The starting design, a 92-residue minibinder, sat with its first strand alongside a strand of its target, a thermonuclease family protein from an unclassified Sphingomonas.

Target: MSIDIRLFGADAFEKRQMCRTTSGCWPCGKAAQDYASKLLKAKPATIRLTGKQSYGRPIGTVDVGGQDLGEMMIAAGLAVPATSYLKGDPARAQRYVAAYETAQRRQLGAHAGYFVDPAKWRHGERLSCERRSSRE

Starting binder: DDANGLKIIFDGEIKTREELEKRLKVVLSILFDNPDFRELVVHFKNGTTVKVRLLPTGKISIAGHTLSREDLKNVDSKPFREFVEAVFDLIQ

In silico complex, binder last:
């Protein structure tokens, strides 16, 4: 399943991005992609496209089986809220922040350790373990 | 109601043929890249819906038109122009 859409208000880990636990680096970007792909294969989906793009990718929201995919990914620790984009949608901002805080408390996904914010990762910031992993 | 069904909603008004072409190409690339979808249903702001299906031949069936991948690459092709014109008229 390959749907190249940037989620509105939810910033998922990038395809090649790694996160860190005490056990070392793990491919949180691939995990985020696999999580979304499994849901889209298993349930009816609705994609709402605004006509806007980010880095050449269309921006939209995705509903899967009646649930907001961006919210689900944040709740799983596989995305972070991009709250600067949510100023015009305070209800969605509230849900995304609450999902983030719950994932933090439960140490789900990337919250089991350390990670670089996906926005900073796109601008070149890396974990030290990623520099060694990128040679692999 | 199919687990492989996909609904696309185009938010906002589409005022130019060029914008419509751009948005439709996104939908068509999704369908070509994900052959597990049997169909996509596109919803426009004015309430119009258009069903898009990938045929066993590899062609696209949409709004009574049949388009090939080559037709989509050539915006001057008669099948593509007729398709875009028909949809544009429906959503005005």
């Amino acid at each position: 399943m390959s749907i190249d859409i940037r989620l509105f208000g939810a910033d998922a880990f990038e395809k090649r991005q790694m996160c860190r636990t005490t056990s070392g680096c793990w491919p949180c970007g691939k995990a985020a992609q696999d999580y979304a792909s499994k849901l889209l294969k298993a349930k009816p989906a609705t994609i709402r496209l605004t006509g806007k793009q980010s880095y050449g990718r269309p921006i939209g929201t995705v509903d899967v089986g009646g649930q907001d995919l961006g919210e689900m990914m944040i709740a799983a620790g596989l995305a972070v809220p991009a709250t600067s984009y949510l100023k015009g949608d305070p209800a969605r901002a509230q849900r995304y922040v609450a999902a983030y805080e719950t994932a933090q408390r439960r140490q789900l996904g990337a919250h089991a350790g350390y990670f670089v914010d996906p926005a900073k990762w796109r601008h070149g910031e890396r974990l030290s373990c990623e520099r060694r992993s990128s040679r692999e | 109601d199919d687990a492989n069904g996909l609904k696309i909603i185009f938010d906002g008004e589409i005022k130019t043929r060029e914008e419509l072409e751009k948005r439709l190409k996104v939908v068509l690339s999704i369908l070509f890249d994900n052959p597990d979808f049997r169909e996509l249903v596109v919803h426009f702001k004015n309430g119009t819906t258009v069903k898009v299906r990938l045929l066993p031949t590899g062609k696209i069936s949409i709004a009574g038109h049949t388009l090939s991948r080559e037709d989509l690459k050539n915006v001057d092709s008669k099948p593509f122009r007729e398709f875009v014109e028909a949809v544009f008229d429906l959503i005005q």

Backbone hydrogen bonds joined binder K7, I9 and D11 to target A45, I47 and L49. The binder's first helix reached target I3, G51 and P58, and the loop after it lay over the target's N-terminus. All structures and binding effects described here were computed, not observed in an experiment.

## Mutant 1: F10I/D11Y

Binder F10 rested on target L49, and D11 formed a salt bridge with target R48. Carrying F10I/D11Y, the binder was predicted to be weaker than the starting design. Y11 hydrogen-bonded to R48 and kept the backbone pairing, but I10 only grazed L49. Thinner hydrophobic contact may have contributed, though the mutations were not separated.

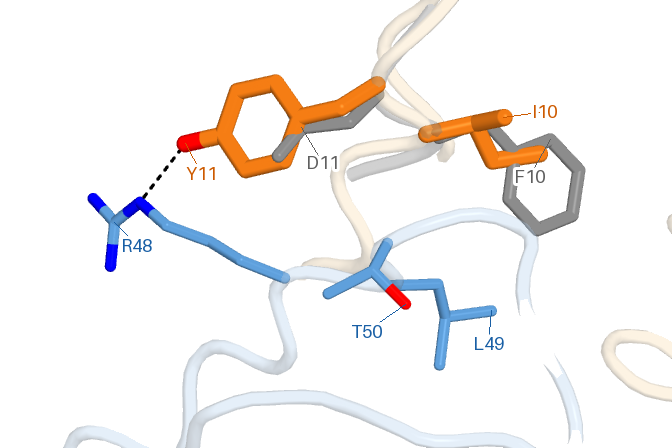
D11Y and F10I by target R48, L49 and T50, with old side chains gray, new ones orange and target residues blue. Each close-up shows one of several predicted models, with close polar atoms joined by dashes; the text follows the consensus of the predictions, so the two can differ.

## Mutant 2: D11N/V26A

Binder D11 paired with target R48, while V26, in the first helix, leaned on target P58. The sequence containing D11N/V26A was expected to bind far more loosely. No reliable bound arrangement emerged. Removing a charge and shortening a hydrophobic side chain together may have cost too much.

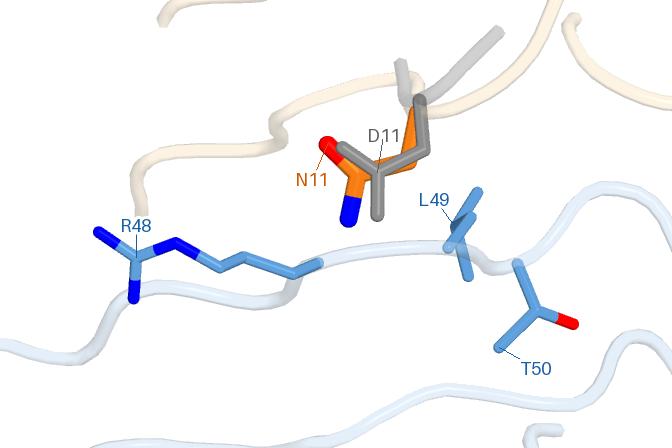
D11N near target R48, L49 and T50.

## Mutant 3: I8W/F37M

Binder I8 lay against target I47 and L49, and loop residue F37 covered target M1 and I3. With I8W/F37M, predicted affinity fell sharply. The complex could not be modelled with confidence. Tryptophan may simply be too bulky for a position tucked against the target strand.

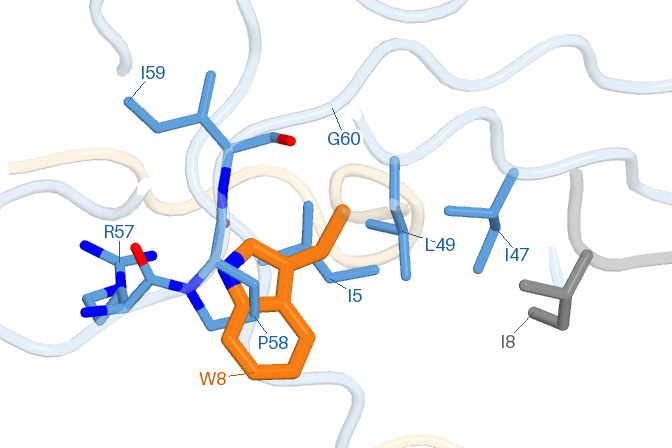
I8W laid onto the earlier design's pose, with target residues including I47, L49 and P58.

## Mutant 4: D11H/K22Q

Binder D11 held its salt bridge to target R48, whereas helix residue K22 had no lasting target contact. If tested, D11H/K22Q should come out behind the running best, still the starting design. H11 kept the backbone bond to target L49 and touched R48, while Q22 stayed clear. Histidine perhaps gave up the salt bridge without offering anything in exchange.

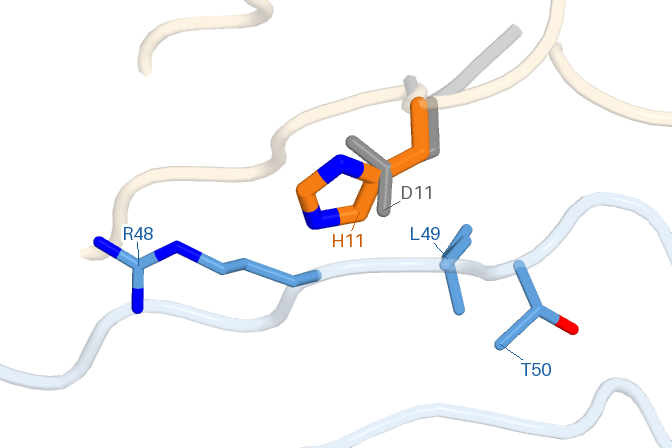
D11H beside target R48, L49 and T50.

## Mutant 5: I8W/N34M/F37M

Binder I8 met target I47 and L49, N34 hydrogen-bonded to the backbone of target S2, and F37 touched target M1 and I3. Carrying I8W/N34M/F37M, the binder was probably much weaker than the running best. Its placement was again uncertain. Adding N34M did not rescue I8W/F37M, and crowding at position 8 remained a plausible cause.

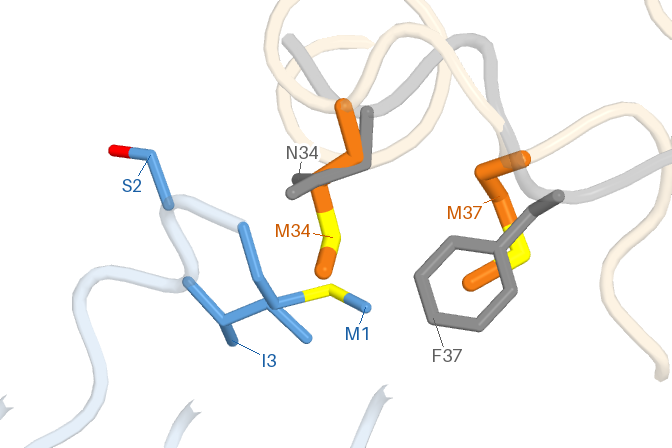
N34M and F37M laid onto the earlier design's pose, near target M1, S2 and I3.

## Mutant 6: D33N/N34Q

Binder D33, ending the first helix, brushed target S2, while N34 bonded to that residue's backbone. The D33N/N34Q sequence bound more loosely in the predictions. Q34 added a hydrogen bond to S2, but binder F37 lost its hold on target M1 and I3. The longer side chain may have rearranged this corner at its neighbor's expense.

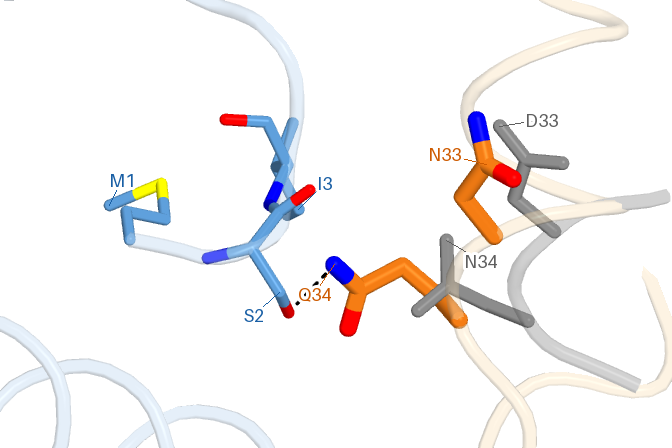
N34Q and D33N by target M1, S2 and I3.

## Mutant 7: F10K/D11E/R23Y

Binder F10 covered target L49, D11 paired with target R48, and R23 hydrogen-bonded to the backbone of target T50. As a result of F10K/D11E/R23Y, computed affinity decreased. E11 preserved the salt bridge, but K10 made only glancing contact, and Y23 traded the hydrogen bond for contact with L49. As in mutant 1, losing the phenylalanine was a suspect.

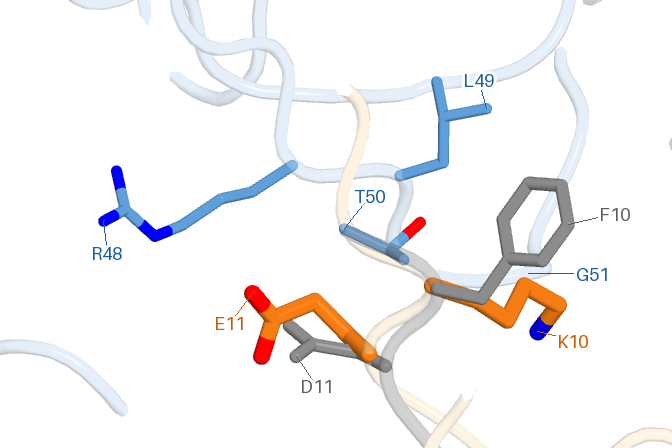
D11E and F10K near target R48, L49, T50 and G51.

## Mutant 8: A3V/G5N

In the binder's opening loop, A3 skimmed target L40 through P44, and G5 skimmed target P44 and A45. In a test, A3V/G5N should come out about level with the running best. V3 made no steady contact, N5 stayed peripheral, and binder F37 slipped off target I3. These light contacts apparently mattered little.

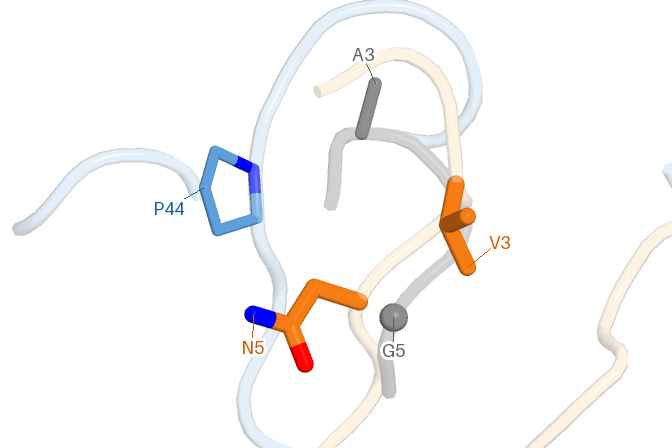
A3V and G5N near target P44, with the old binder laid onto the new pose.

## Mutant 9: A3S/F37K/P79K

Binder A3 brushed the target around P44, F37 rested on target M1 and I3, and P79, in the third helix, had no steady contact. Carrying A3S/F37K/P79K, the binder was predicted to be stronger, and it became the running best.

K37 hydrogen-bonded to the backbone of target L40 and K43, and binder N4 gained a bond to the backbone of target K41. A target helix ends here, and the free carbonyls at such ends suit lysine's positive tip. That was the likeliest explanation, though S3 and K79 may have helped indirectly.

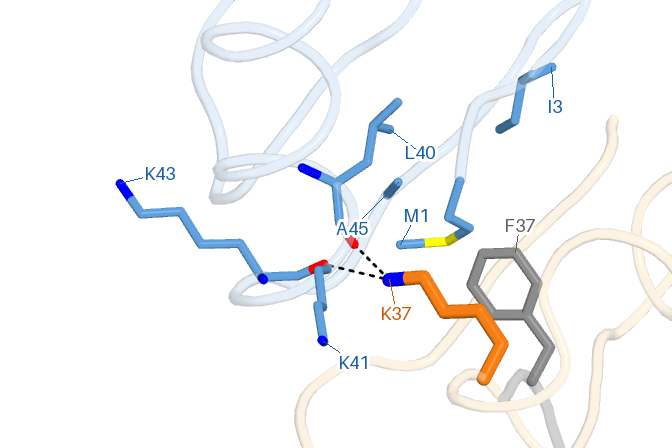
F37K among target M1, I3, L40, K41, K43 and A45.

## Mutant 10: D11E/N34S

Binder D11 still paired with target R48, and N34 touched target M1 and S2. The sequence containing D11E/N34S bound with essentially unchanged predicted tightness. E11 kept only the backbone bond to target L49, and S34 lost steady contact. Neither the salt bridge nor the N34 contacts seemed essential in this background.

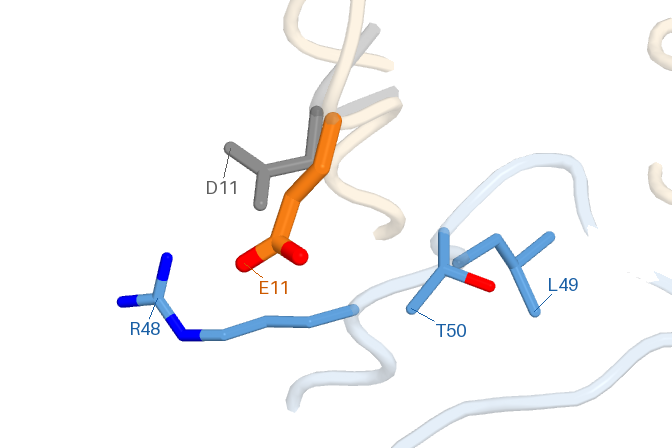
D11E beside target R48, L49 and T50.

## Mutant 11: K7V/D33F

Binder K7 lay across target T46 within the paired strands, and D33 just reached target M1. With K7V/D33F, modelled affinity dropped steeply. No trustworthy pose remained to explain why. Both mutations replaced a charge with a hydrophobic group, and either could have been responsible.

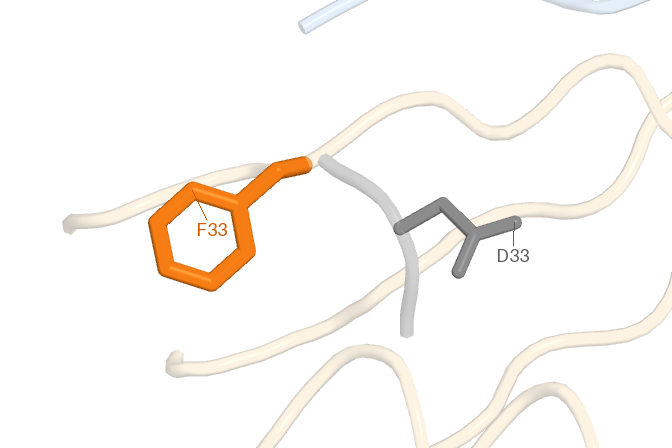
D33F laid onto the earlier design's pose, with no target residue close enough to draw.

## Mutant 12: N4L/K7T

Binder N4 bonded to the backbone of target K41, and K7 touched target T46. If tested, N4L/K7T should roughly match the running best. L4 lost the hydrogen bond, while T7 kept the strand pairing and the T46 contact. Threonine is comfortable in strands, which may have offset any loss.

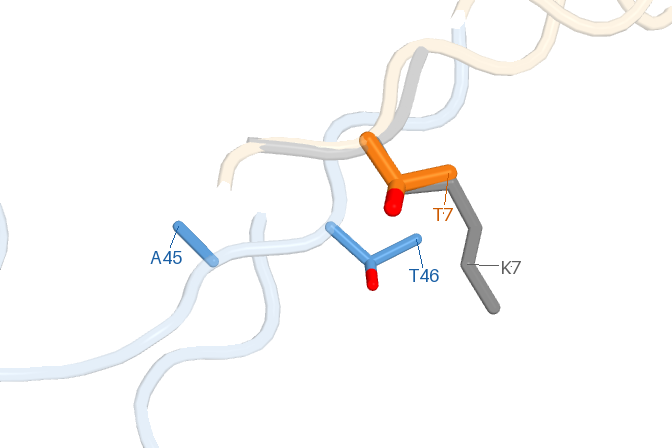
K7T next to target A45 and T46.

## Mutant 13: K7M/I8L/D36K

Binder K7 touched target T46, I8 touched target I47, and loop residue D36 grazed target K41. Carrying K7M/I8L/D36K, the binder was probably far weaker than the running best. The strands stayed paired and L8 also reached target L49, but binder N4 lost its bond to K41. Those shifts hardly explained so large a drop. Repulsion between K36 and K41, or leucine's weaker preference for strands, might have contributed.

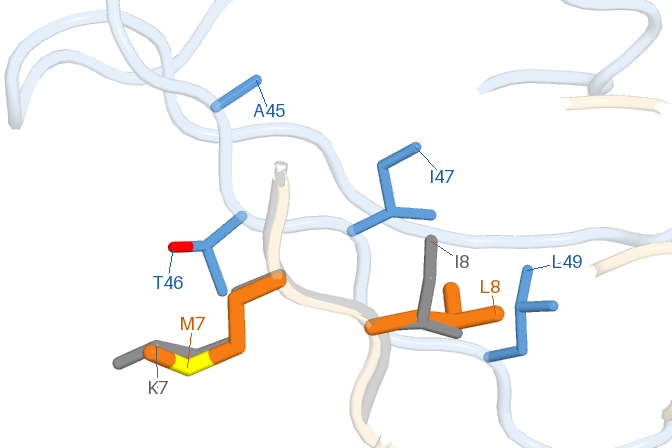
K7M and I8L against target A45, T46, I47 and L49.

## Mutant 14: N4V/K7Y

Binder N4 bonded to target K41, and K7 crossed target T46. The N4V/K7Y sequence was expected to bind more loosely. V4 swapped the hydrogen bond for contact with target A42 and K43, while Y7 kept the old contacts. Since mutant 12 lost the same bond without penalty, tyrosine may have been a poor fit, but the contacts did not show why.

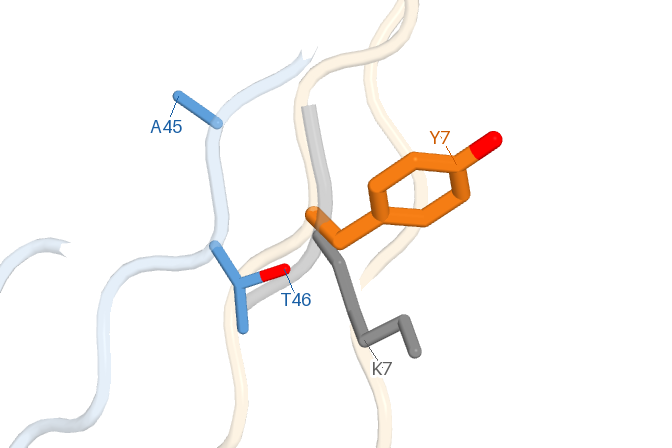
K7Y next to target A45 and T46.

## Mutant 15: I8V/F32L

Binder I8 sat against target I47, while helix residue F32 had no lasting target contact. As a result of I8V/F32L, predicted affinity increased, making this the running best. V8 touched both I47 and target L49, and binder I30 now reached I47 too. Valine keeps isoleucine's strand-friendly branching in less space, which perhaps let the helix settle closer. L32 could also have acted through the binder's fold.

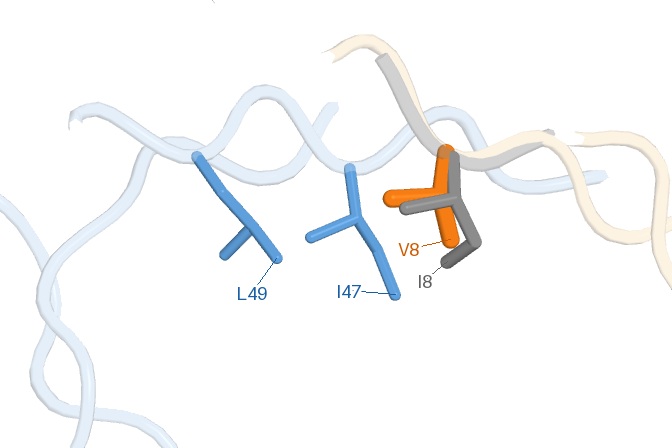
I8V against target I47 and L49.

## Mutant 16: D11L/G12K

Binder D11 formed its salt bridge with target R48, and neighboring G12 made no steady contact. If tested, D11L/G12K should come out ahead of the running best, so it was kept. L11 retained the backbone bond and nestled against target R48, L49 and T50. K12 touched the target lightly, and binder R23 gained a hydrogen bond to the backbone of target G51. Arginine has a long hydrocarbon stem, and covering it with leucine may have outweighed the lost salt bridge, though K12's share is unknown.

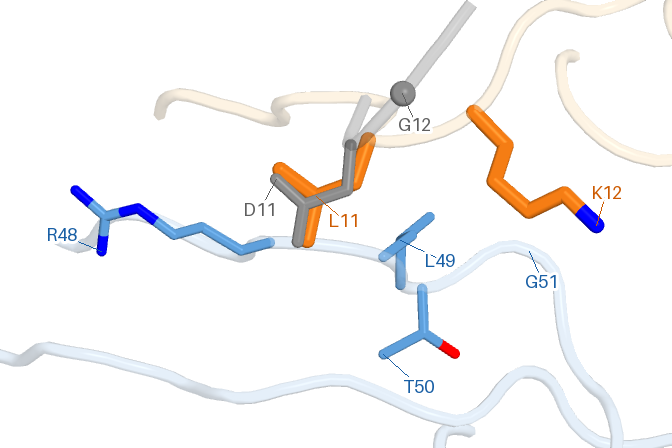
D11L and G12K by target R48, L49, T50 and G51.

## What this target wants

Mutant 16 was the overall best, combining A3S/F37K/P79K, I8V/F32L and D11L/G12K. It was predicted to bind far better than the start, with a confidently modelled interface.

Final binder: DDSNGLKVIFLKEIKTREELEKRLKVVLSILLDNPDKRELVVHFKNGTTVKVRLLPTGKISIAGHTLSREDLKNVDSKKFREFVEAVFDLIQ

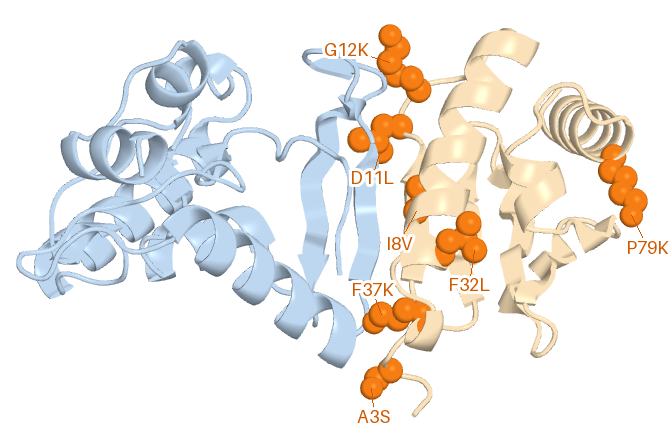
The whole final complex, with the target pale blue, the binder pale orange and side chains that differ from the start as orange spheres.

The predictions favor a binder strand paired with target A45 through L49, using the backbones of binder positions 5, 7, 9 and 11. Along it, they favor lysine or threonine at 7, a small branched hydrophobe at 8, isoleucine at 9 over target T46 and R48, and phenylalanine at 10 over target L49. At 11, leucine followed by K12 did better than the charge pair with R48.

Around that strand, the best model used binder R23 to bond with target G51, hydrophobic V26 and I30 to cover target P58, I3 and I47, and K37 to reach the backbone of target L40 and K43.

The predictions argue against tryptophan or leucine at binder position 8, hydrophobic replacements at 7, and giving up F10 or V26. Each of these came with other mutations, so they are cautions rather than isolated effects.